The target was Protein KIBRA-like.

Target sequence: MLRDYLAVARDALSAQKEIYQVKEQRLRLAQQEYRQLHDAWKDKSTSQTSLNSRSSSSSKYDPDILKAEISTAKSRVNKLKRDLACMKQELQFKEQGFETLKEMT

Starting nanobody, numbered sequentially along the chain: QVQLVESGGGSVQAGGSLRLSCAASGSTLSDYNIGWFRQAPGKEREGVAALITLAGKAYYADSVKGRFTVSLDNAKNTVYLQMNSLKPEDTALYYCAAIDEDSVALPDPSEYDYWGQGTQVTVSA

The two are predicted to dock like this:
């Protein structure tokens, strides 16, 4: 009974740590994307001093599209941060409980 | 909120096989970790297997390892428990249960939020 519990629990904890590491990598990539979009916005704002603003620029640099992309990227970063914080707390708590039970055997 | 319905239970002789199904509705099973539990008469509900869906890995209690296999069919939104080489001590009410994919799928029934009604498996000598 307890040995069967510990065997499955060890494997479940190990697998969840792997998932945590994958999601941590996703956060790093999401943060990189957000920084790249933010830097593109700054470059656009800095270089747009022209009195000749009638040009129809390509959709790649549409201010409304870029603003929407920045907002989406920021929301994704914030969601990943919250999810990872919750997952880390649960993993730490469950790992302590596992080690306590393992000591009793 | 996911709803779970088990099926596939029945009576077999020792050495036989059964395949249990856990059909989900209301949400996709890929958002959850899935546990299989069983409860024999007069005993506590115990975890027998878990599916960690994002990792694509399944884990088994020592008492069923090598005999039971968990699988997921995303198209049918259904988890299966293939039970081979059944023994009289496998006789129990079998449940599937789900917990959010970000939660650790411990073999503790109290950790799971969503439960099916159970399906009876009876193995005669």
């Amino acid at each position: 009974m307890l040995r069967d519990y510990l065997a499955v629990a060890r494997d479940a904890l190990s697998a969840q740590k792997e998932i945590y590491q994958v999601k941590e990598q996703r956060l790093r990539l999401a943060q990189q994307e957000y920084r790249q979009l933010h830097d593109a916005w700054k470059d656009k704002s800095t270089s747009q001093t022209s009195l000749n603003s009638r040009s129809s620029s390509s959709s790649k640099y549409d201010p409304d599209i870029l603003k929407a992309e920045i907002s989406t990227a920021k929301s994704r970063v914030n969601k990943l941060k919250r999810d990872l914080a919750c997952m880390k707390q649960e993993l730490q708590f469950k790992e302590q409980g596992f080690e306590t039970l393992k000591e009793m055997t | 909120q996911v709803q779970l319905v088990e099926s596939g239970g029945g009576s077999v002789q020792a050495g036989g096989s059964l395949r249990l199904s856990c059909a989900a509705s209301g949400s996709t099973l890929s958002d959850y970790n899935i546990g299989w539990f069983r409860q024999a008469p007069g005993k506590e509900r115990e975890g027998v297997a878990a599916l960690i869906t994002l990792a694509g890995k399944a884990y088994y209690a020592d008492s069923v390892k090598g005999r039971f296999t968990v699988s997921l069919d995303n198209a049918k939104n259904t988890v299966y428990l293939q039970m081979n080489s059944l023994k009289p001590e496998d006789t129990a009410l079998y449940y599937c249960a789900a917990i959010d994919e970000d939660s650790v799928a411990l073999p503790d029934p109290s950790e799971y939020d969503y439960w099916g009604q159970g399906t009876q498996v009876t193995v005669s000598a």

All structures and mutation effects described here were predicted by computation rather than measured.

## Design 1

The mutations E101T/V104G/D108P weakened the modelled interaction relative to the starting nanobody. Binder E101 had formed a salt bridge with target K23, and V104 had nestled among target residues including A12, L13 and L91, while D108 only grazed the target. The variant could not be placed reliably, but losing both a charge pair and a nonpolar side chain probably hurt.

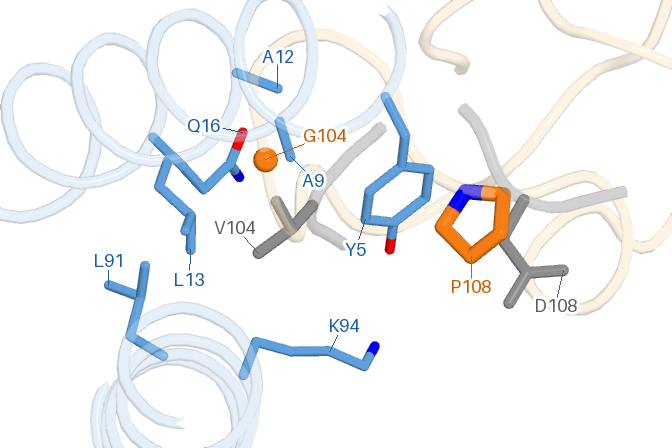
V104G/D108P on the earlier pose near target Y5, A12, L13 and L91, with old side chains gray, new ones orange and target residues blue. These views use one predicted model apiece and draw its polar contacts as dashes; only those that persist from model to model count as bonds in the text.

## Design 2

With A55L/K57R/D102N, the modelled interaction became stronger, making this the best design so far. The pose shifted, and binder L55 reached target A15 and E18 as well as I19, while R57 preserved the salt bridge to target E18. Binder N102 traded a salt bridge with target K23 for a hydrogen bond and removed a negative charge beside target D83. Broader packing and less repulsion may both have helped.

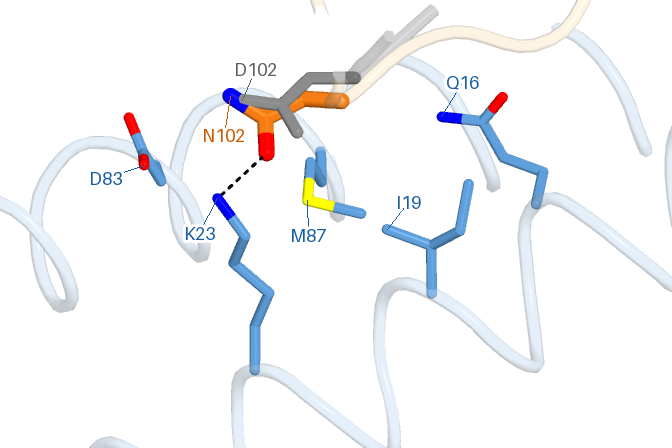
D102N near target Q16, K23, D83 and M87.

## Design 3

Adding L55F/N102Q/P107N to design 2 made the modelled interaction much weaker. Binder P107 had no stable contact to lose, but L55 had fitted against target A15, E18 and I19, and N102 had hydrogen-bonded to target Q16 and K23. Larger residues may have overfilled these sites, although no reliable pose emerged to show it.

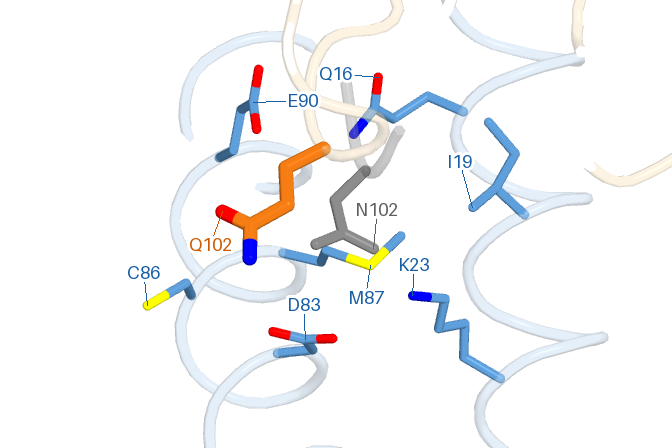
N102Q on the earlier pose near target Q16, K23, D83 and M87.

## Design 4

L54E alone sharply weakened the modelled interaction. The binder's leucine had rested against target I19, V22 and K23. The variant's placement was uncertain, but a carboxylate on this largely nonpolar patch would probably shed water at a cost that the nearby lysine could not repay.

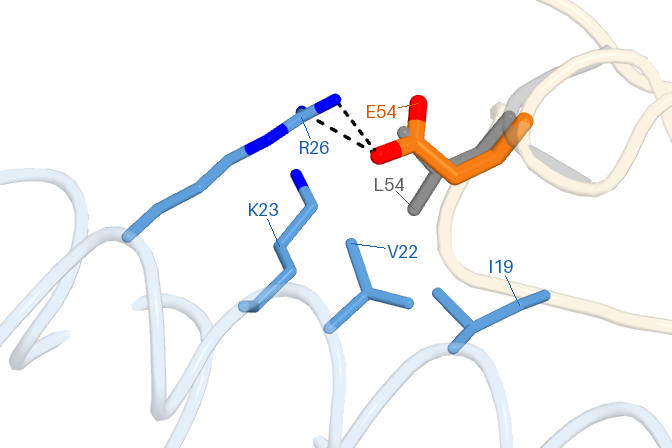
L54E near target I19, V22, K23 and R26.

## Design 5

L55R/Y59N/S103L gave a far weaker modelled interaction. The mutations put a charge where binder L55 had met target A15 and I19, removed the ring lying against target D11, and replaced a serine that hydrogen-bonded to target E90. Any of these could explain the result, and no dependable pose was found.

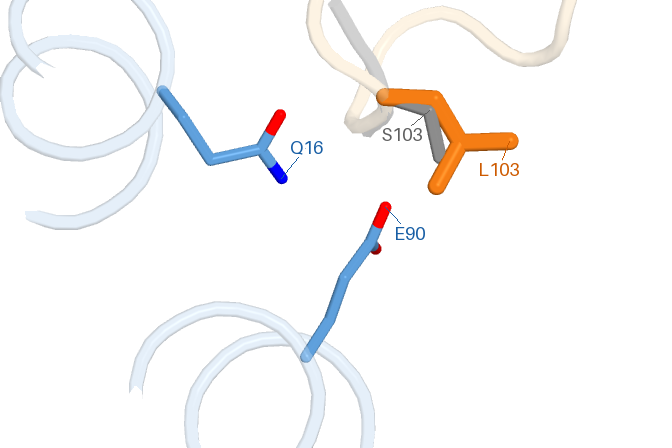
S103L on the earlier pose near target Q16 and E90.

## Design 6

After L55R/N102W, the modelled interaction was much weaker than in design 2. Arginine again replaced the binder's nonpolar L55, and tryptophan replaced a small amide lodged by target K23, D83 and M87. With the binding geometry unresolved, crowding and lost hydrogen bonding were only plausible causes.

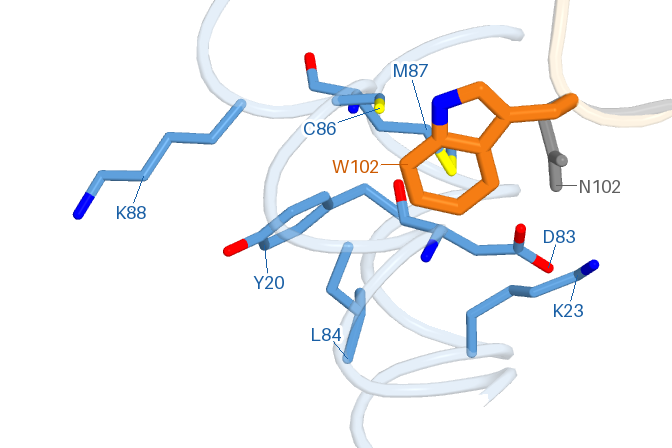
N102W on the earlier pose near target Y20, K23, D83 and M87.

## Design 7

I99V/P107F greatly strengthened the modelled interaction, and both mutations were carried forward. Binder position 99 made no consistent contact before or after, whereas F107 reached target V8, which proline had not steadily touched in design 2. This hydrophobic contact was the likelier cause, though an indirect effect of I99V remained possible.

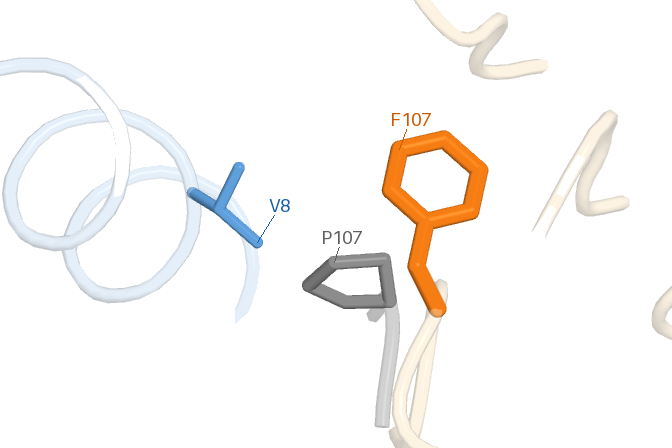
P107F beside target V8.

## Design 8

Introduced into design 7, L54F/R57E/V104I left the modelled interaction far weaker. Binder R57 had paired with target E18, so glutamate would be expected to turn attraction into repulsion. The other mutations enlarged side chains already in contact with the target helix. No trustworthy pose was available to distinguish these effects.

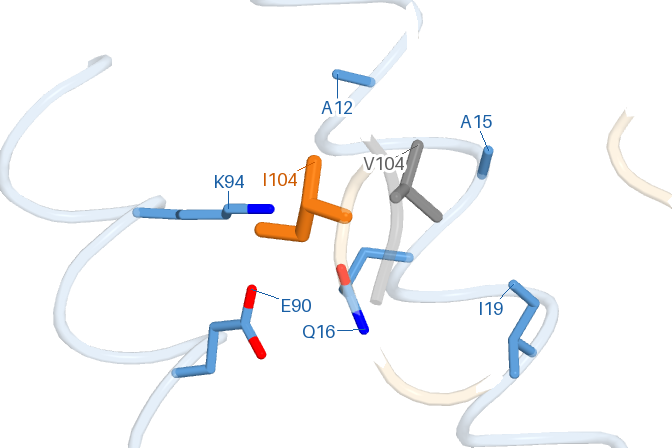
V104I on the earlier pose near target A12, A15, Q16 and K94.

## Design 9

L55V/V104Y/L106I weakened the modelled interaction severely. Binder V104 had sat against target A12, A15 and Q16, where a tyrosine ring probably lacked room. Replacing binder L55 and L106 also moved their branch points toward the backbone, perhaps spoiling their fit, but the new arrangement could not be established.

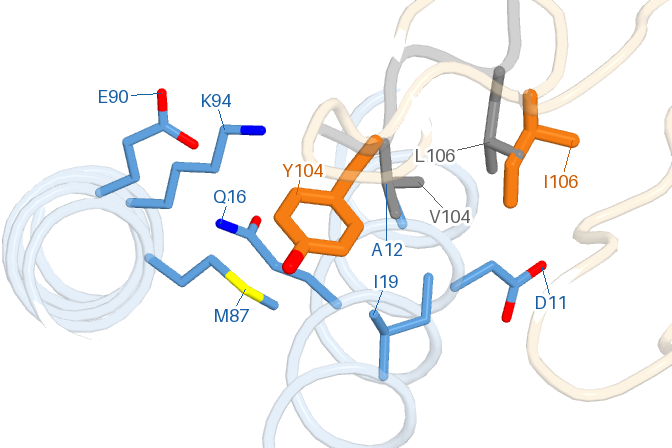
V104Y/L106I near target D11, A12, Q16 and I19.

## Design 10

The single mutation E101Y made the modelled interaction much weaker. The binder's tyrosine still touched target K23 and hydrogen-bonded to it, but the salt bridge was gone. A neutral contact was apparently a poor substitute for an opposite charge.

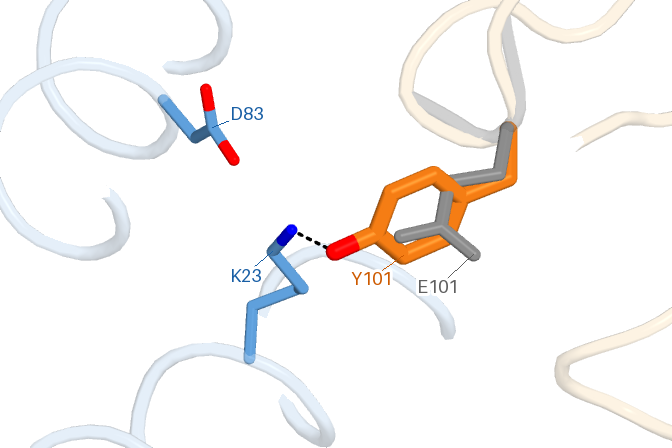
E101Y near target K23 and D83.

## Design 11

D108G strengthened the modelled interaction over design 7, and this variant became the best design so far. Neither residue made steady contact with the target. Elsewhere, target I19 gained a contact with binder V104 and lost one with binder I52. Glycine may have let the CDR3 loop settle differently, but the contacts did not clearly explain the gain.

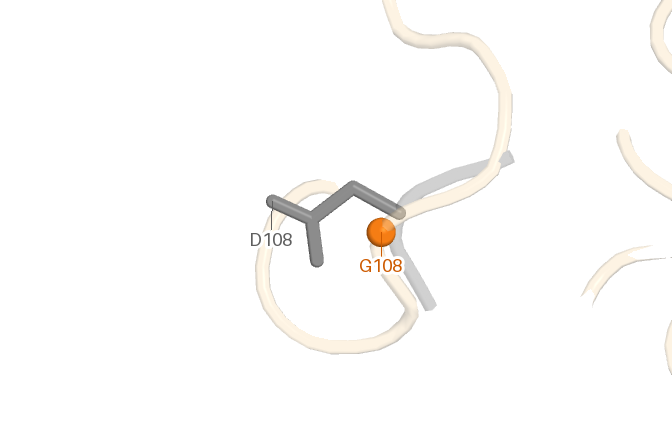
D108G, with no target residue close enough to draw.

## Design 12

When L54N/Y59F/L106F was added to design 11, the modelled interaction became far weaker. The mutations placed a polar amide by target I19 and V22, removed a hydroxyl from the ring beside target D11, and added bulk against target V8 and A12. The pose was too uncertain to say which mattered.

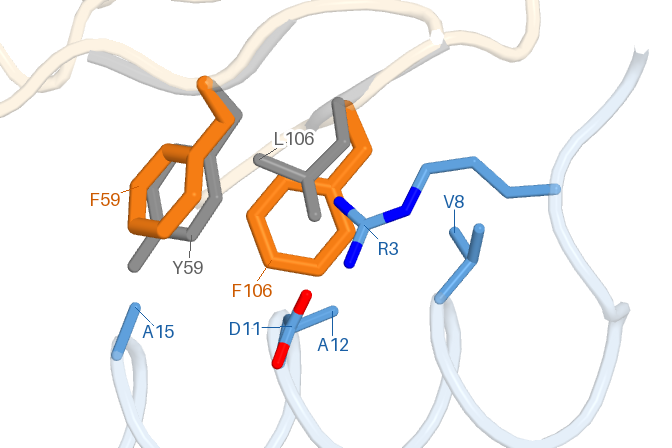
Y59F/L106F on the earlier pose near target V8, D11 and A12.

## Design 13

L54I/Y59D produced a much weaker modelled interaction. Binder I54 kept leucine's partners and added target R26, but D59 lost tyrosine's contact with target D11, possibly through repulsion between the carboxylates. Binder L55 also parted from target A15, and binder F107 from target V8.

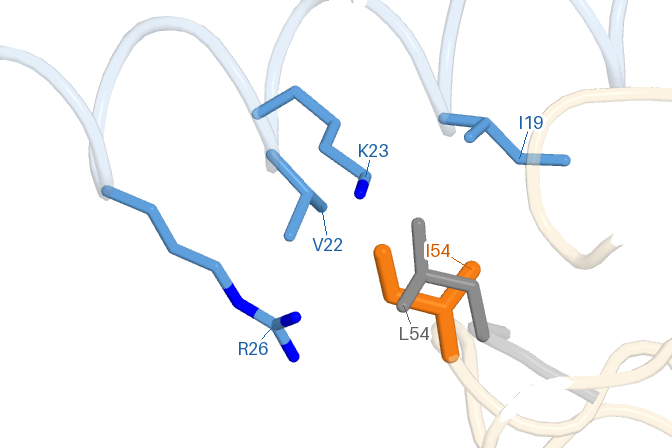
L54I near target I19, V22, K23 and R26.

## Design 14

S103R/V104L/L106I greatly weakened the modelled interaction. Binder R103 found no stable partner, L104 lacked valine's backbone hydrogen bonds to target Q16 and K94, and I106 lost leucine's hold on target V8, D11 and A12. Binder Y59 and F107 lost contacts too, suggesting that this end of the interface had loosened.

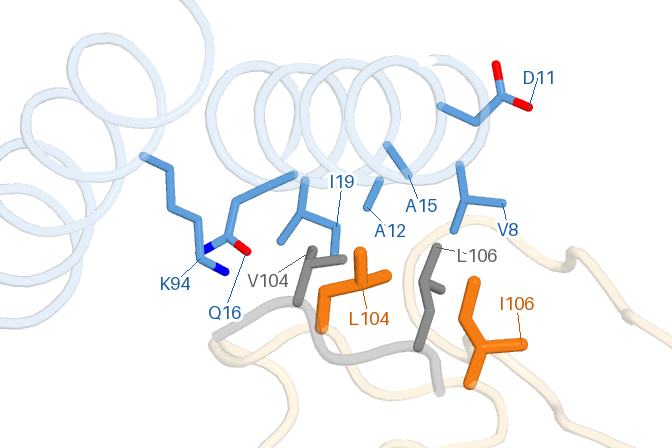
V104L/L106I near target V8, D11, A12, Q16 and K94.

## Design 15

On its own, V104I made the modelled interaction far weaker. The binder's isoleucine still touched target A12, A15, Q16 and I19, but the backbone hydrogen bond to Q16 disappeared, as did the contact between binder L54 and target K23. One extra carbon seemed enough to disturb a tight fit.

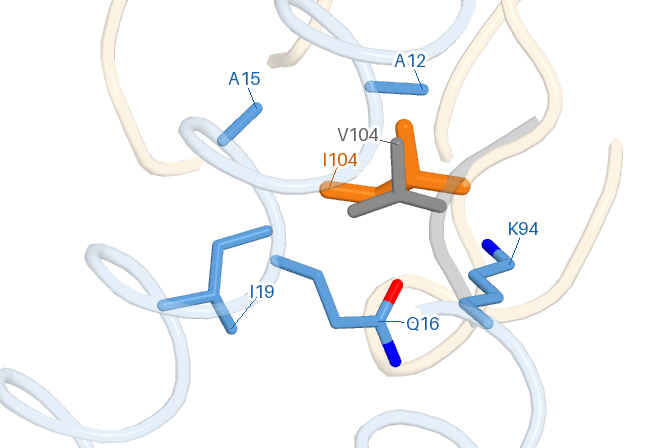
V104I near target A12, A15, Q16, I19 and K94.

## Design 16

L55A/N102D, which restored two starting residues, weakened the modelled interaction sharply. No reliable pose resulted, but alanine would offer less surface to target A15, E18 and I19, and aspartate would return a negative charge beside target D83. This supported the interpretation of design 2 without separating the two mutations.

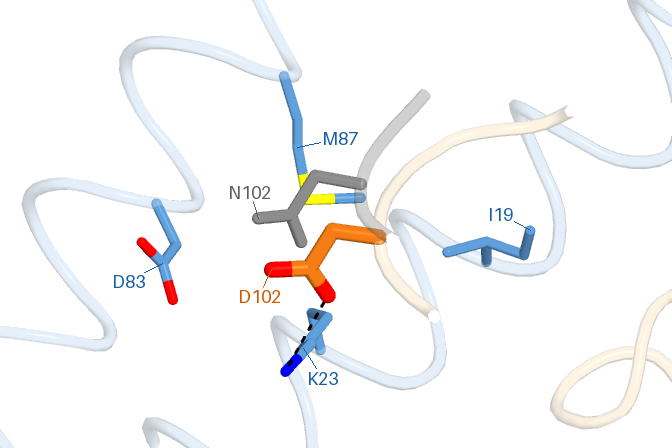
N102D near target I19, K23, D83 and M87.

## Design 17

With L54F/R57L, the modelled interaction was much weaker. Binder F54 kept leucine's contacts and reached target R26, but L57 only brushed target E18, and binder V104 lost target I19. The missing salt bridge to E18 was a likely cause, although the larger ring may have contributed.

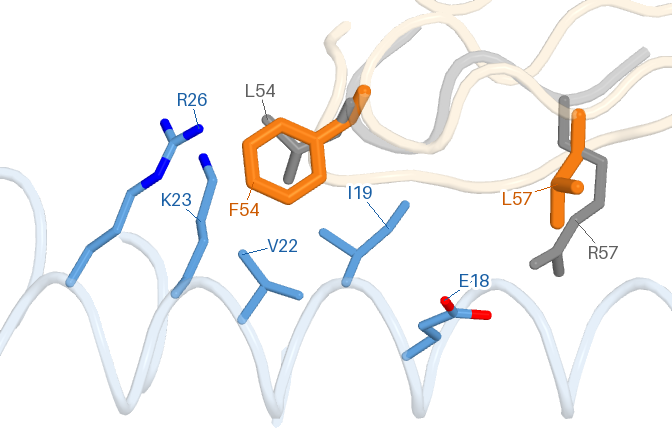
L54F/R57L near target E18, I19, V22, K23 and R26.

## What the predictions favored

The best design overall was design 11, carrying A55L/K57R/I99V/D102N/P107F/D108G. Its interface was confidently predicted, and its modelled interaction was far stronger than that of the starting nanobody.

Final sequence: QVQLVESGGGSVQAGGSLRLSCAASGSTLSDYNIGWFRQAPGKEREGVAALITLLGRAYYADSVKGRFTVSLDNAKNTVYLQMNSLKPEDTALYYCAAVDENSVALFGPSEYDYWGQGTQVTVSA

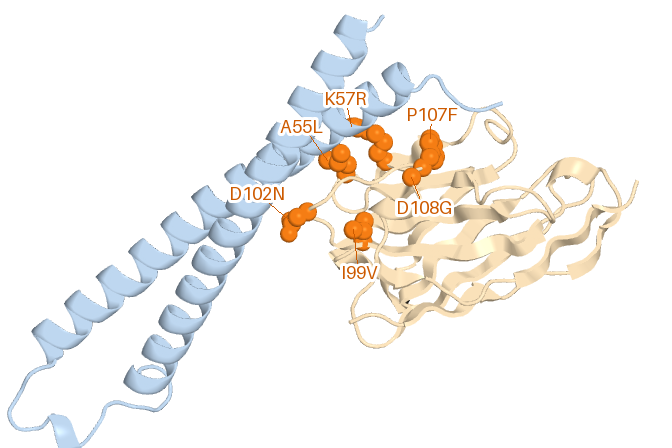
The final complex, with the target pale blue, the binder pale orange and side chains that differ from the start as orange spheres.

The predictions favored closely fitting nonpolar side chains along the target helix from V8 to V22. In the binder's CDR2, these were leucines at 54 and 55, around target I19. In CDR3, they were valine at 104, with backbone hydrogen bonds to target Q16 and K94, and leucine at 106 and phenylalanine at 107, both against target V8.

Around this core, the favored binder paired a positive R57 with target E18 and a negative E101 with target K23. It also set a neutral N102 between target K23 and D83, laid Y59 against target D11, and had glycine at 108, away from direct contact.

The clearest changes to avoid in the binder, each predicted to weaken binding on its own, were a negative charge at 54, tyrosine in place of the acid at 101, and even the small step from valine to isoleucine at 104. Removing the positive charge at 57, enlarging 102, or replacing L55, Y59 or L106 was also disfavored, though these were tested only alongside other mutations.